Interviewer: The target is Rpo7, a subunit of DNA-directed RNA polymerase from Sulfolobales: MFKLVRAKGIVRIPPEYFGQSVDEIAIKILRQEYQEKLIKDIGVVLGIVNAKASEEGFIIFGDGATYHEVEFDMLVYTPIIHEVIEGEVSQVDNYGVYVNMGPVDGLVHISQITDDNLKFDSNRGILIGEKSKKSIQKGDRVRAMIISASMSSGRLPRIALTMKQPYLGKIEWINQEIAKASK

The starting binder is a nanobody, numbered sequentially along its chain: QVQLVESGGGLVQAGGSLRLSCAASRRDSNLYVMAWFRQAPGKEREFVAKIIAIDGKTTYGDSVKGRFTISRDKGKNTVYLQMDSLKPEDTAVYYCAADEFPDTDTDPDDYEYWGQGTQVTVSS

Here is the predicted structure of the unmutated complex.
């Protein structure tokens, strides 16, 4: 889920930046502080799109920097547990598939794709069901559900997905099952 | 939520051997990797060994290469650490760790799931 989040805060502007636009420096400092970080209850900050800092700063005893109140907008992605997403398979490996969700990729572990036993064909880069002979490969459209998202120091969040629920999986498979049920 | 339970720790003479076990409490395993770390008093956690669940590839820390062996029992969702030629320097609390994602390496912060630890003491 993408959001634009309006926030307020205080930025510390060191003396080395004096004489520059306060707004431009504030954006730079805010990007260093927030960009690509997971913020609890908000999500993953993808960027700082603007900032308006107060022209009047204040000082704290013993610190040569000025402190400015700032209003700013953050572009945020919020992974919602149990949210259904549709995306494209970006990578296939022996342990599962990655799905491009837009701003981030999610992992569908091989045990979460189908109830069938899947075999990895390294020559073709695909997973194939032993019983069903159904396959999944890079470029396939899939529907999956978010089952976990974990915080990772210095990394984007790790999102785990499942396709092992009704109406989830490769879109082709879902359409085939719907067609069968309507007959 | 995966819970990891270590066992097999204890007191052993230098030059001796010990085998640690780690069992996952949940059977439905999305685990990509299982690993052992150790922490001596006053030191940071040190990487010991890891094993990749799907293909069995192993990696060892330099201080244990050639003496320790990590292995996995697929049927019981259990990982083992065979420790041979033990030295007093191997004295530590040994932790089992696991993660679901392939971008895990030797950094403890890469691992989501941790056991409570088991004490290994090697006397001289």
């Amino acid at each position: 889920m993408f959001k634009l989040v309006r926030a307020k805060g205080i930025v510390r502007i060191p003396p080395e930046y004096f004489g520059q636009s306060v707004d431009e420096i504030a954006i730079k400092i805010l990007r260093q502080e927030y960009q690509e970080k997971l913020i609890k209850d908000i999500g993953v900050v993808l960027g700082i799109v603007n900032a308006k800092a107060s022209e009047e700063g204040f000082i704290i005893f013993g610190d040569g920097a000025t402190y400015h109140e700032v209003e700013f907008d953050m572009l945020v992605y919020t992974p919602i547990i149990h949210e259904v997403i549709e995306g494209e398979v970006s990578q296939v490996d022996n342990y599962g598939v990655y799905v491009n969700m837009g701003p981030v990729d999610g992992l569908v572990h091989i045990s979460q794709i189908t109830d069938d036993n899947l075999k990895f064909d390294s020559n073709r880069g695909i997973l194939i069901g032993e019983k069903s002979k159904k396959s999944i490969q890079k470029g396939d459209r899939v529907r999956a559900m978010i089952i976990s998202a974990s915080m990772s120091s210095g990394r984007l969040p790790r999102i785990a997905l499942t396709m092992k629920q009704p109406y989830l999986g490769k879109i082709e498979w879902i359409n085939q099952e719907i067609a069968k049920a309507s007959k | 939520q995966v819970q990891l339970v270590e066992s097999g720790g204890g007191l052993v003479q230098a030059g001796g051997s010990l085998r640690l076990s780690c069992a996952a409490s949940r059977r439905d395993s999305n685990l990509y990797v299982m690993a052992w770390f150790r922490q001596a008093p006053g030191k940071e956690r040190e990487f010991v060994a890891k094993i990749i669940a799907i293909d069995g590839k192993t990696t060892y820390g330099d201080s244990v290469k050639g003496r320790f062996t990590i292995s996995r029992d697929k049927g019981k969702n259990t990982v083992y650490l065979q420790m041979d030629s033990l030295k007093p320097e191997d004295t530590a609390v040994y932790y089992c760790a696991a993660d679901e994602f392939p971008d895990t390496d030797t950094d403890p912060d890469d691992y989501e799931y941790w056991g409570q630890g088991t004490q290994v003491t090697v006397s001289s």

Where do they meet?

Designer: On target strands carrying Y98, L107, H109, S148 and R158 to A160, and on loops carrying Y95, S111, Q112 and R155. All structures and outcomes here are computed predictions, untested by experiment.

Interviewer: Would D103S with D110Q, in the binder's CDR3, likely compromise its hold?

Designer: Yes, the predicted hold weakens. D103 forms salt bridges with the target's R155 and R158, and D110 with R155. S103 makes no steady contact, and Q110 only hydrogen-bonds to R155. These arginines seem to want negative partners.

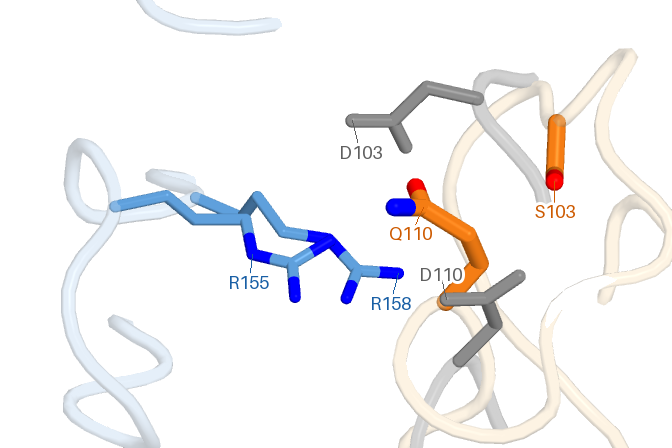
D103S and D110Q near the target's R155 and R158, with old side chains gray, new ones orange and target residues blue. Throughout, dashed lines are the polar contacts of just the one model drawn; the text follows the consensus of the predictions, so the two can differ.

Interviewer: Does the binder bind better with Y32N, I54Q and F101I?

Designer: No, far worse in the prediction, with no reliable placement. Y32 in CDR1 normally rests on the target's Y95, I54 in CDR2 on N94, and F101 in CDR3 on L107 and R158 to A160. Losing two aromatic rings may be costly, though the changes can't be separated.

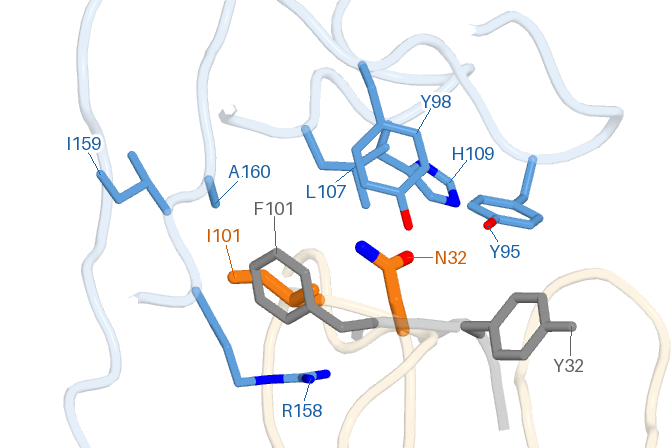
Y32N and F101I with the target's Y95, L107, H109 and R158 to A160.

Interviewer: True or false: with A53L and D109E, it no longer binds as well as the running best.

Designer: False; it is predicted to bind better, and both changes carry forward. Position 53 in CDR2 has no steady contact either way. In CDR3, E109 gains a backbone hydrogen bond with the target's R155 that D109 lacks, while the binder's N30 settles against Q112. Either change could be responsible.

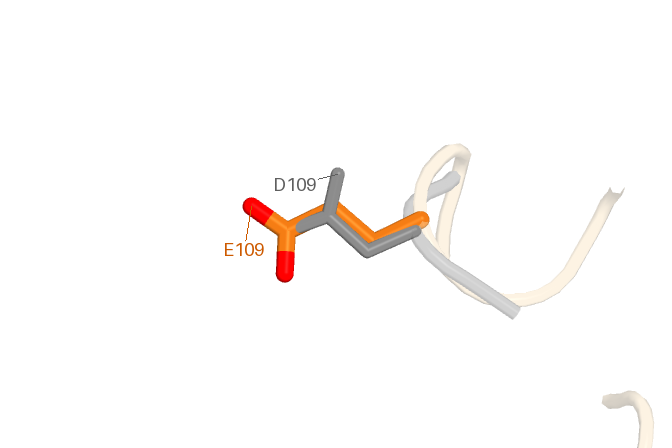
D109E, with no target residue close enough to be drawn.

Interviewer: Do N30S and T104S disrupt association?

Designer: Yes, modelled association suffers. In CDR1, N30 hydrogen-bonds to the target's S111 and Q112, whereas the shorter S30 just leans on H109. S104 in CDR3 turns a faint contact with R158 into a hydrogen bond, apparently without compensating.

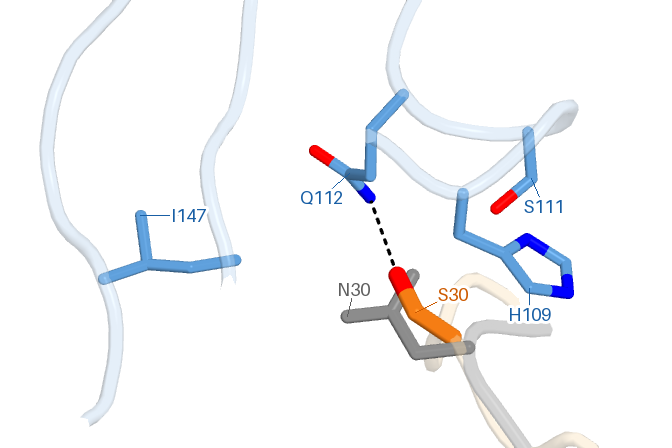
N30S beside the target's H109, S111 and Q112.

Interviewer: Is complex formation favoured or disfavoured by E100N with E112Q?

Designer: Strongly disfavoured, and no dependable pose is predicted. The binder's E100 only grazes the target's L107, S148 and A160, and E112 grazes S150. Two negative charges leave CDR3, but such light contacts don't explain the loss.

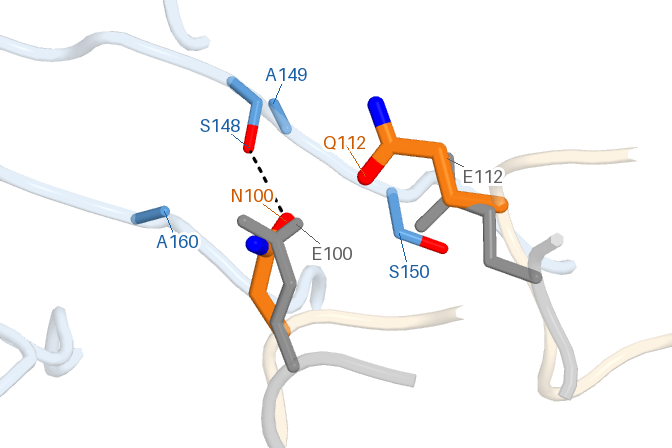
E100N and E112Q near the target's S148, A149, S150 and A160.

Interviewer: Would S29D with I54G likely loosen the hold?

Designer: Yes, it is expected to loosen. D29 in CDR1 turns a marginal contact into a backbone hydrogen bond with the target's S111, but N30 loses its bond there. G54 has no side chain to lay against N94, and the binder's P102 leaves the target's Y98.

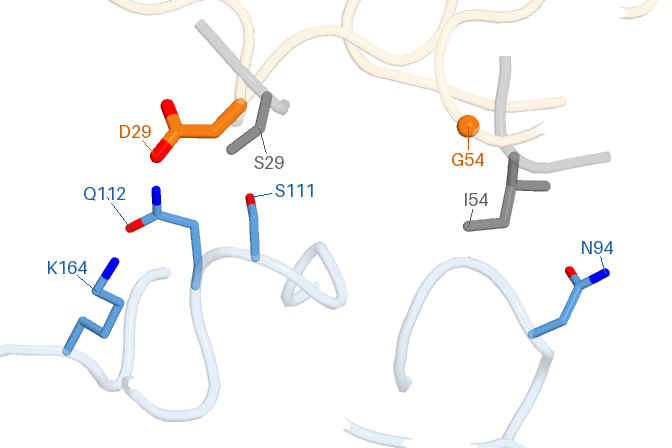
S29D and I54G with the target's N94, S111 and Q112.

Interviewer: Is binding better with N30S and I54L?

Designer: No, it is predicted to be worse. L54 reaches the target's Y95 as well as N94, but S30 again trades the hydrogen bonds to S111 and Q112 for contact with H109, and P102 comes off Y98.

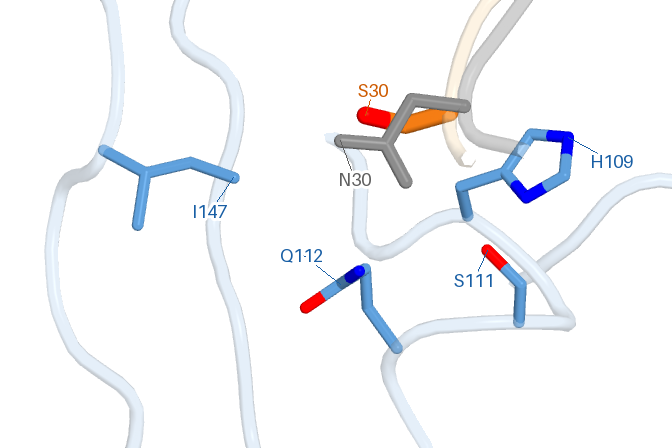
N30S near the target's H109, S111, Q112 and I147.

Interviewer: True or false: N30S with E100N binds less well than the running best.

Designer: True, far less well in the prediction. S30 gives up the same hydrogen bonds, and N100, like E100, merely brushes the target's L107, S148 and A160. The binder's I54 gains contact with Y95. That doesn't account for so large a drop.

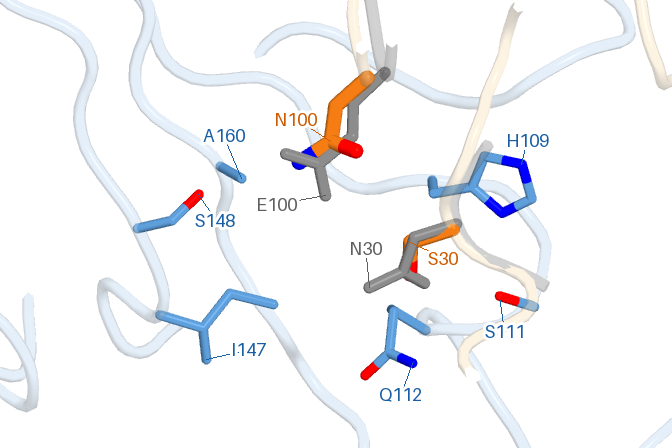
N30S and E100N with the target's H109, S111, Q112, S148 and A160.

Interviewer: Does E100N disrupt association when paired with D107S?

Designer: Yes, computed association is weaker. N100 keeps only a faint contact with the target's L107, and P102 loses Y98. The binder's position 107 has no steady contact before or after, so any effect there is probably indirect.

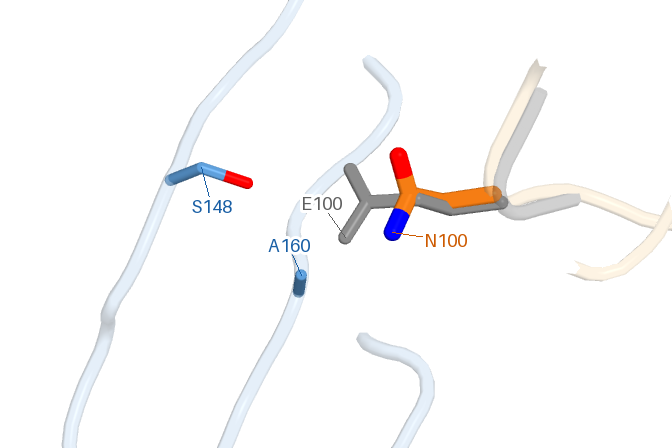
E100N beside the target's S148 and A160.

Interviewer: Do I54G, T104S and D107S favour or disfavour the complex?

Designer: They heavily disfavour it; the prediction finds no convincing arrangement. I54 normally lies against the target's N94, T104 skims R158, and D107 has no steady partner. Glycine removes packing and might loosen CDR2, but no single change can be blamed.

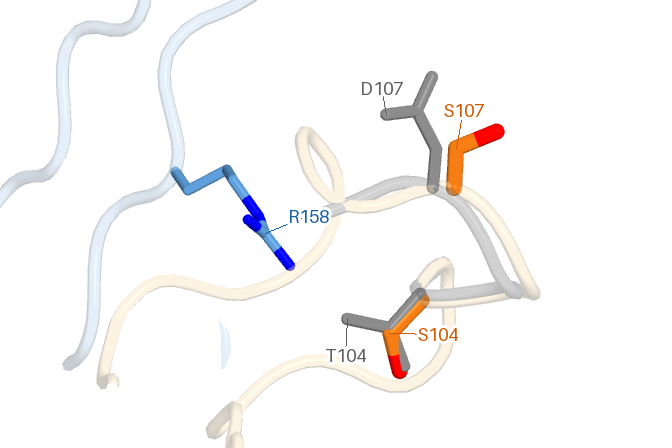
T104S and D107S near the target's R158.

Interviewer: Would I54L, D99S and E100N likely compromise the hold?

Designer: Unlikely; the predicted hold tightens, making this the running best. S99 in CDR3 gives up the salt bridge to the target's R158, but N100 now hydrogen-bonds to S148 and sits against A160. Packing at position 54 shifts from N94 to Y95. The binder's Y32 gains L107, H109 and a hydrogen bond to Y95's backbone, while N30 loses its hydrogen bonds and F101 leaves L107.

I54L and E100N both appear in losing designs, so I infer that the combination matters, perhaps with the smaller S99 letting the loops resettle.

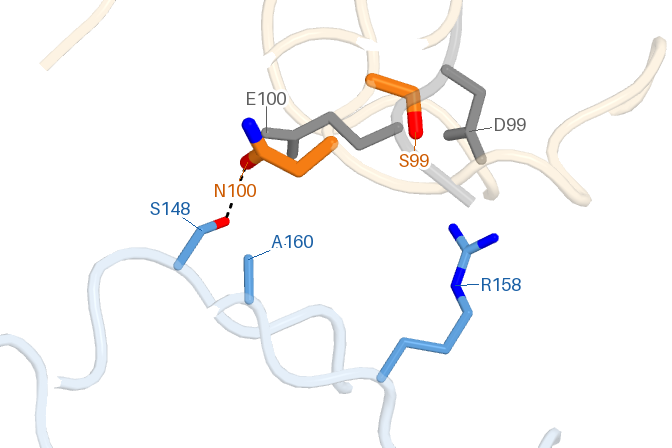
D99S and E100N with the target's S148, R158 and A160.

Interviewer: Does it bind better with D28E and N100Y?

Designer: No, predicted binding is much worse. E28 in CDR1 loses a slight contact with the target's S111 and Q112. Y100 still meets A160 but drops the hydrogen bond to S148, and Y32 loses its newly gained contacts. The ring may be too bulky here.

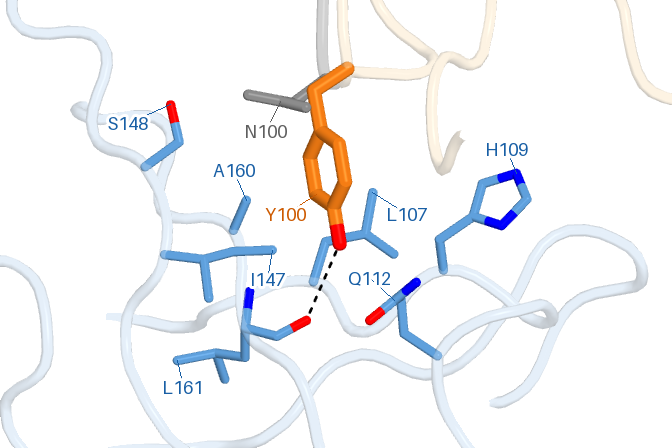
N100Y among the target's L107, H109, S148 and A160.

Interviewer: True or false: with S99I and F101M, it no longer matches the running best.

Designer: True; modelled binding falls sharply, leaving no trustworthy pose. S99 lies at the fringe of the target's R158, and F101 covers S150 and R158 to A160. Branched isoleucine may crowd the loop, and flexible methionine may replace a flat ring poorly.

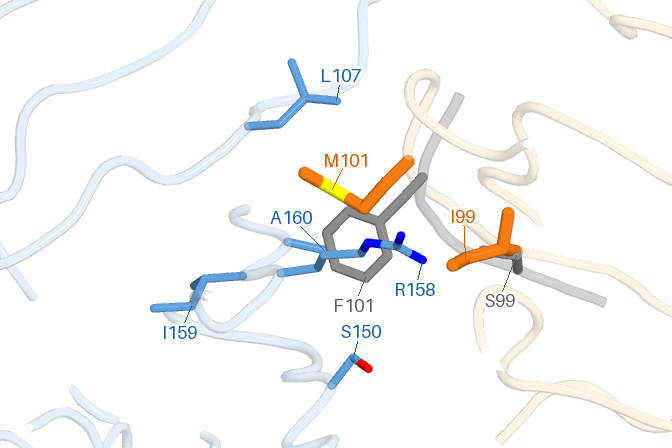
S99I and F101M with the target's L107, S150 and R158 to A160.

Interviewer: Do Y32Q, P102Y and E112H disrupt association?

Designer: Yes, severely in the prediction, with the binder's position left uncertain. Y32 and P102 both ordinarily press on the target's Y95 and L107, and E112 by now forms a salt bridge with R158. A ring, a rigid proline and a charge all go together, so any could matter.

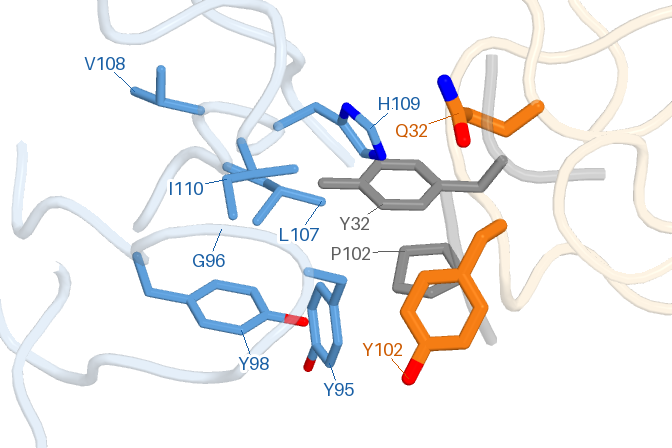
Y32Q and P102Y around the target's Y95, Y98, L107 and H109.

Interviewer: Is complex formation favoured or disfavoured by N30S with E112Q?

Designer: Favoured in the prediction, and both changes are kept. N30 only rests on the target's Q112, while S30 also reaches H109, and the neighbouring L31 gains a backbone hydrogen bond with H109. The binder's Q112 loses the salt bridge to R158 and just skims S148 to S150. D110 takes up that salt bridge, though it and T104 lose hydrogen bonds to R158.

Both changes feature in earlier losses. Serine may be affordable now because N30 has no hydrogen bonds left to lose.

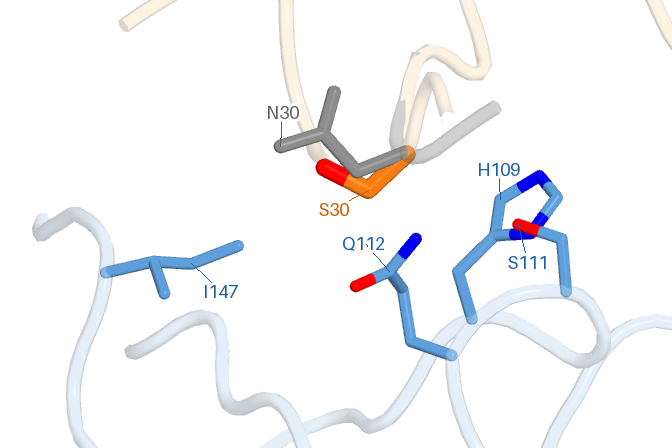
N30S with the target's H109, S111, Q112 and I147.

Interviewer: Would Y32K with Y113T likely weaken the hold?

Designer: Yes, greatly, and no settled pose is predicted. Y113 in CDR3 hardly reaches the target's I147 and S148, but Y32 fits against Y95, L107 and H109. Lysine probably suits that largely nonpolar patch badly, though it isn't tried alone.

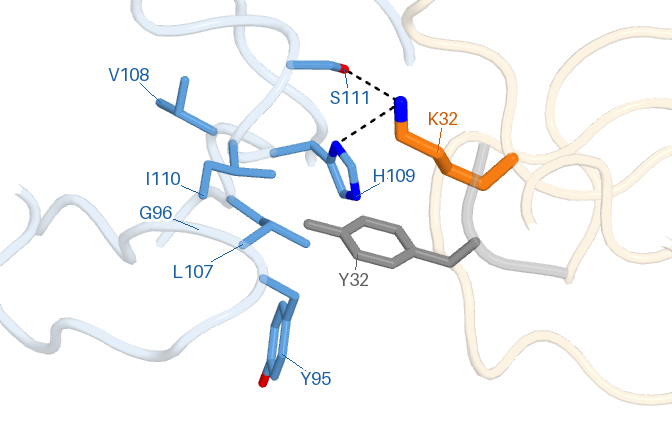
Y32K among the target's Y95, L107 and H109.

Interviewer: Does the binder bind better with D107N and E109K?

Designer: No, it is expected to bind worse. Position 107 still has no steady contact. E109 now forms a salt bridge with the target's K40, whereas K109 only brushes S150 and S152, plausibly repelled by K40. The binder's S29 and L31 also lose backbone hydrogen bonds to S111 and H109.

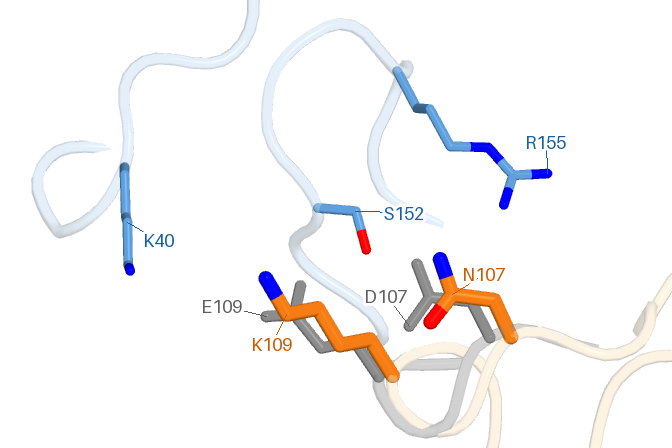
D107N and E109K with the target's K40, S152 and R155.

Interviewer: Which design is best overall?

Designer: The one carrying N30S, A53L, I54L, D99S, E100N, D109E and E112Q: QVQLVESGGGLVQAGGSLRLSCAASRRDSSLYVMAWFRQAPGKEREFVAKIILLDGKTTYGDSVKGRFTISRDKGKNTVYLQMDSLKPEDTAVYYCAASNFPDTDTDPEDYQYWGQGTQVTVSS

It is predicted to bind far better than the start, with moderate confidence in the interface.

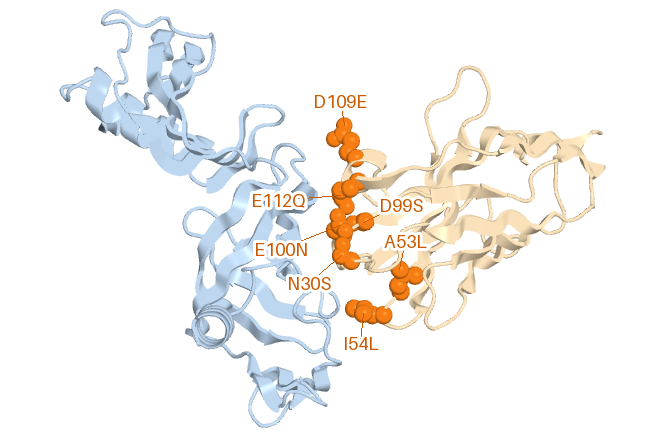
The whole final complex, target pale blue and binder pale orange, with side chains that differ from the start as orange spheres.

Interviewer: What does this target want from a binder?

Designer: The predictions favour an aromatic centre: the binder's Y32 against the target's Y95, L107 and H109, and F101 across S150 and R158 to A160, supported by nonpolar L54 and P102 on Y95. They favour acids at binder positions 103, 109 and 110, facing the target's R158, K40 and R155. Small polar residues suit 99 and 100, with N100 bonding to S148, and serine suits 30, beside CDR1's backbone bonds to H109 and S111, but these work only in certain combinations.

The predictions argue against removing either central ring, neutralising or reversing those acids, adding bulk at 99 or 100, and putting glycine at 54, although each of these comes bundled with other changes.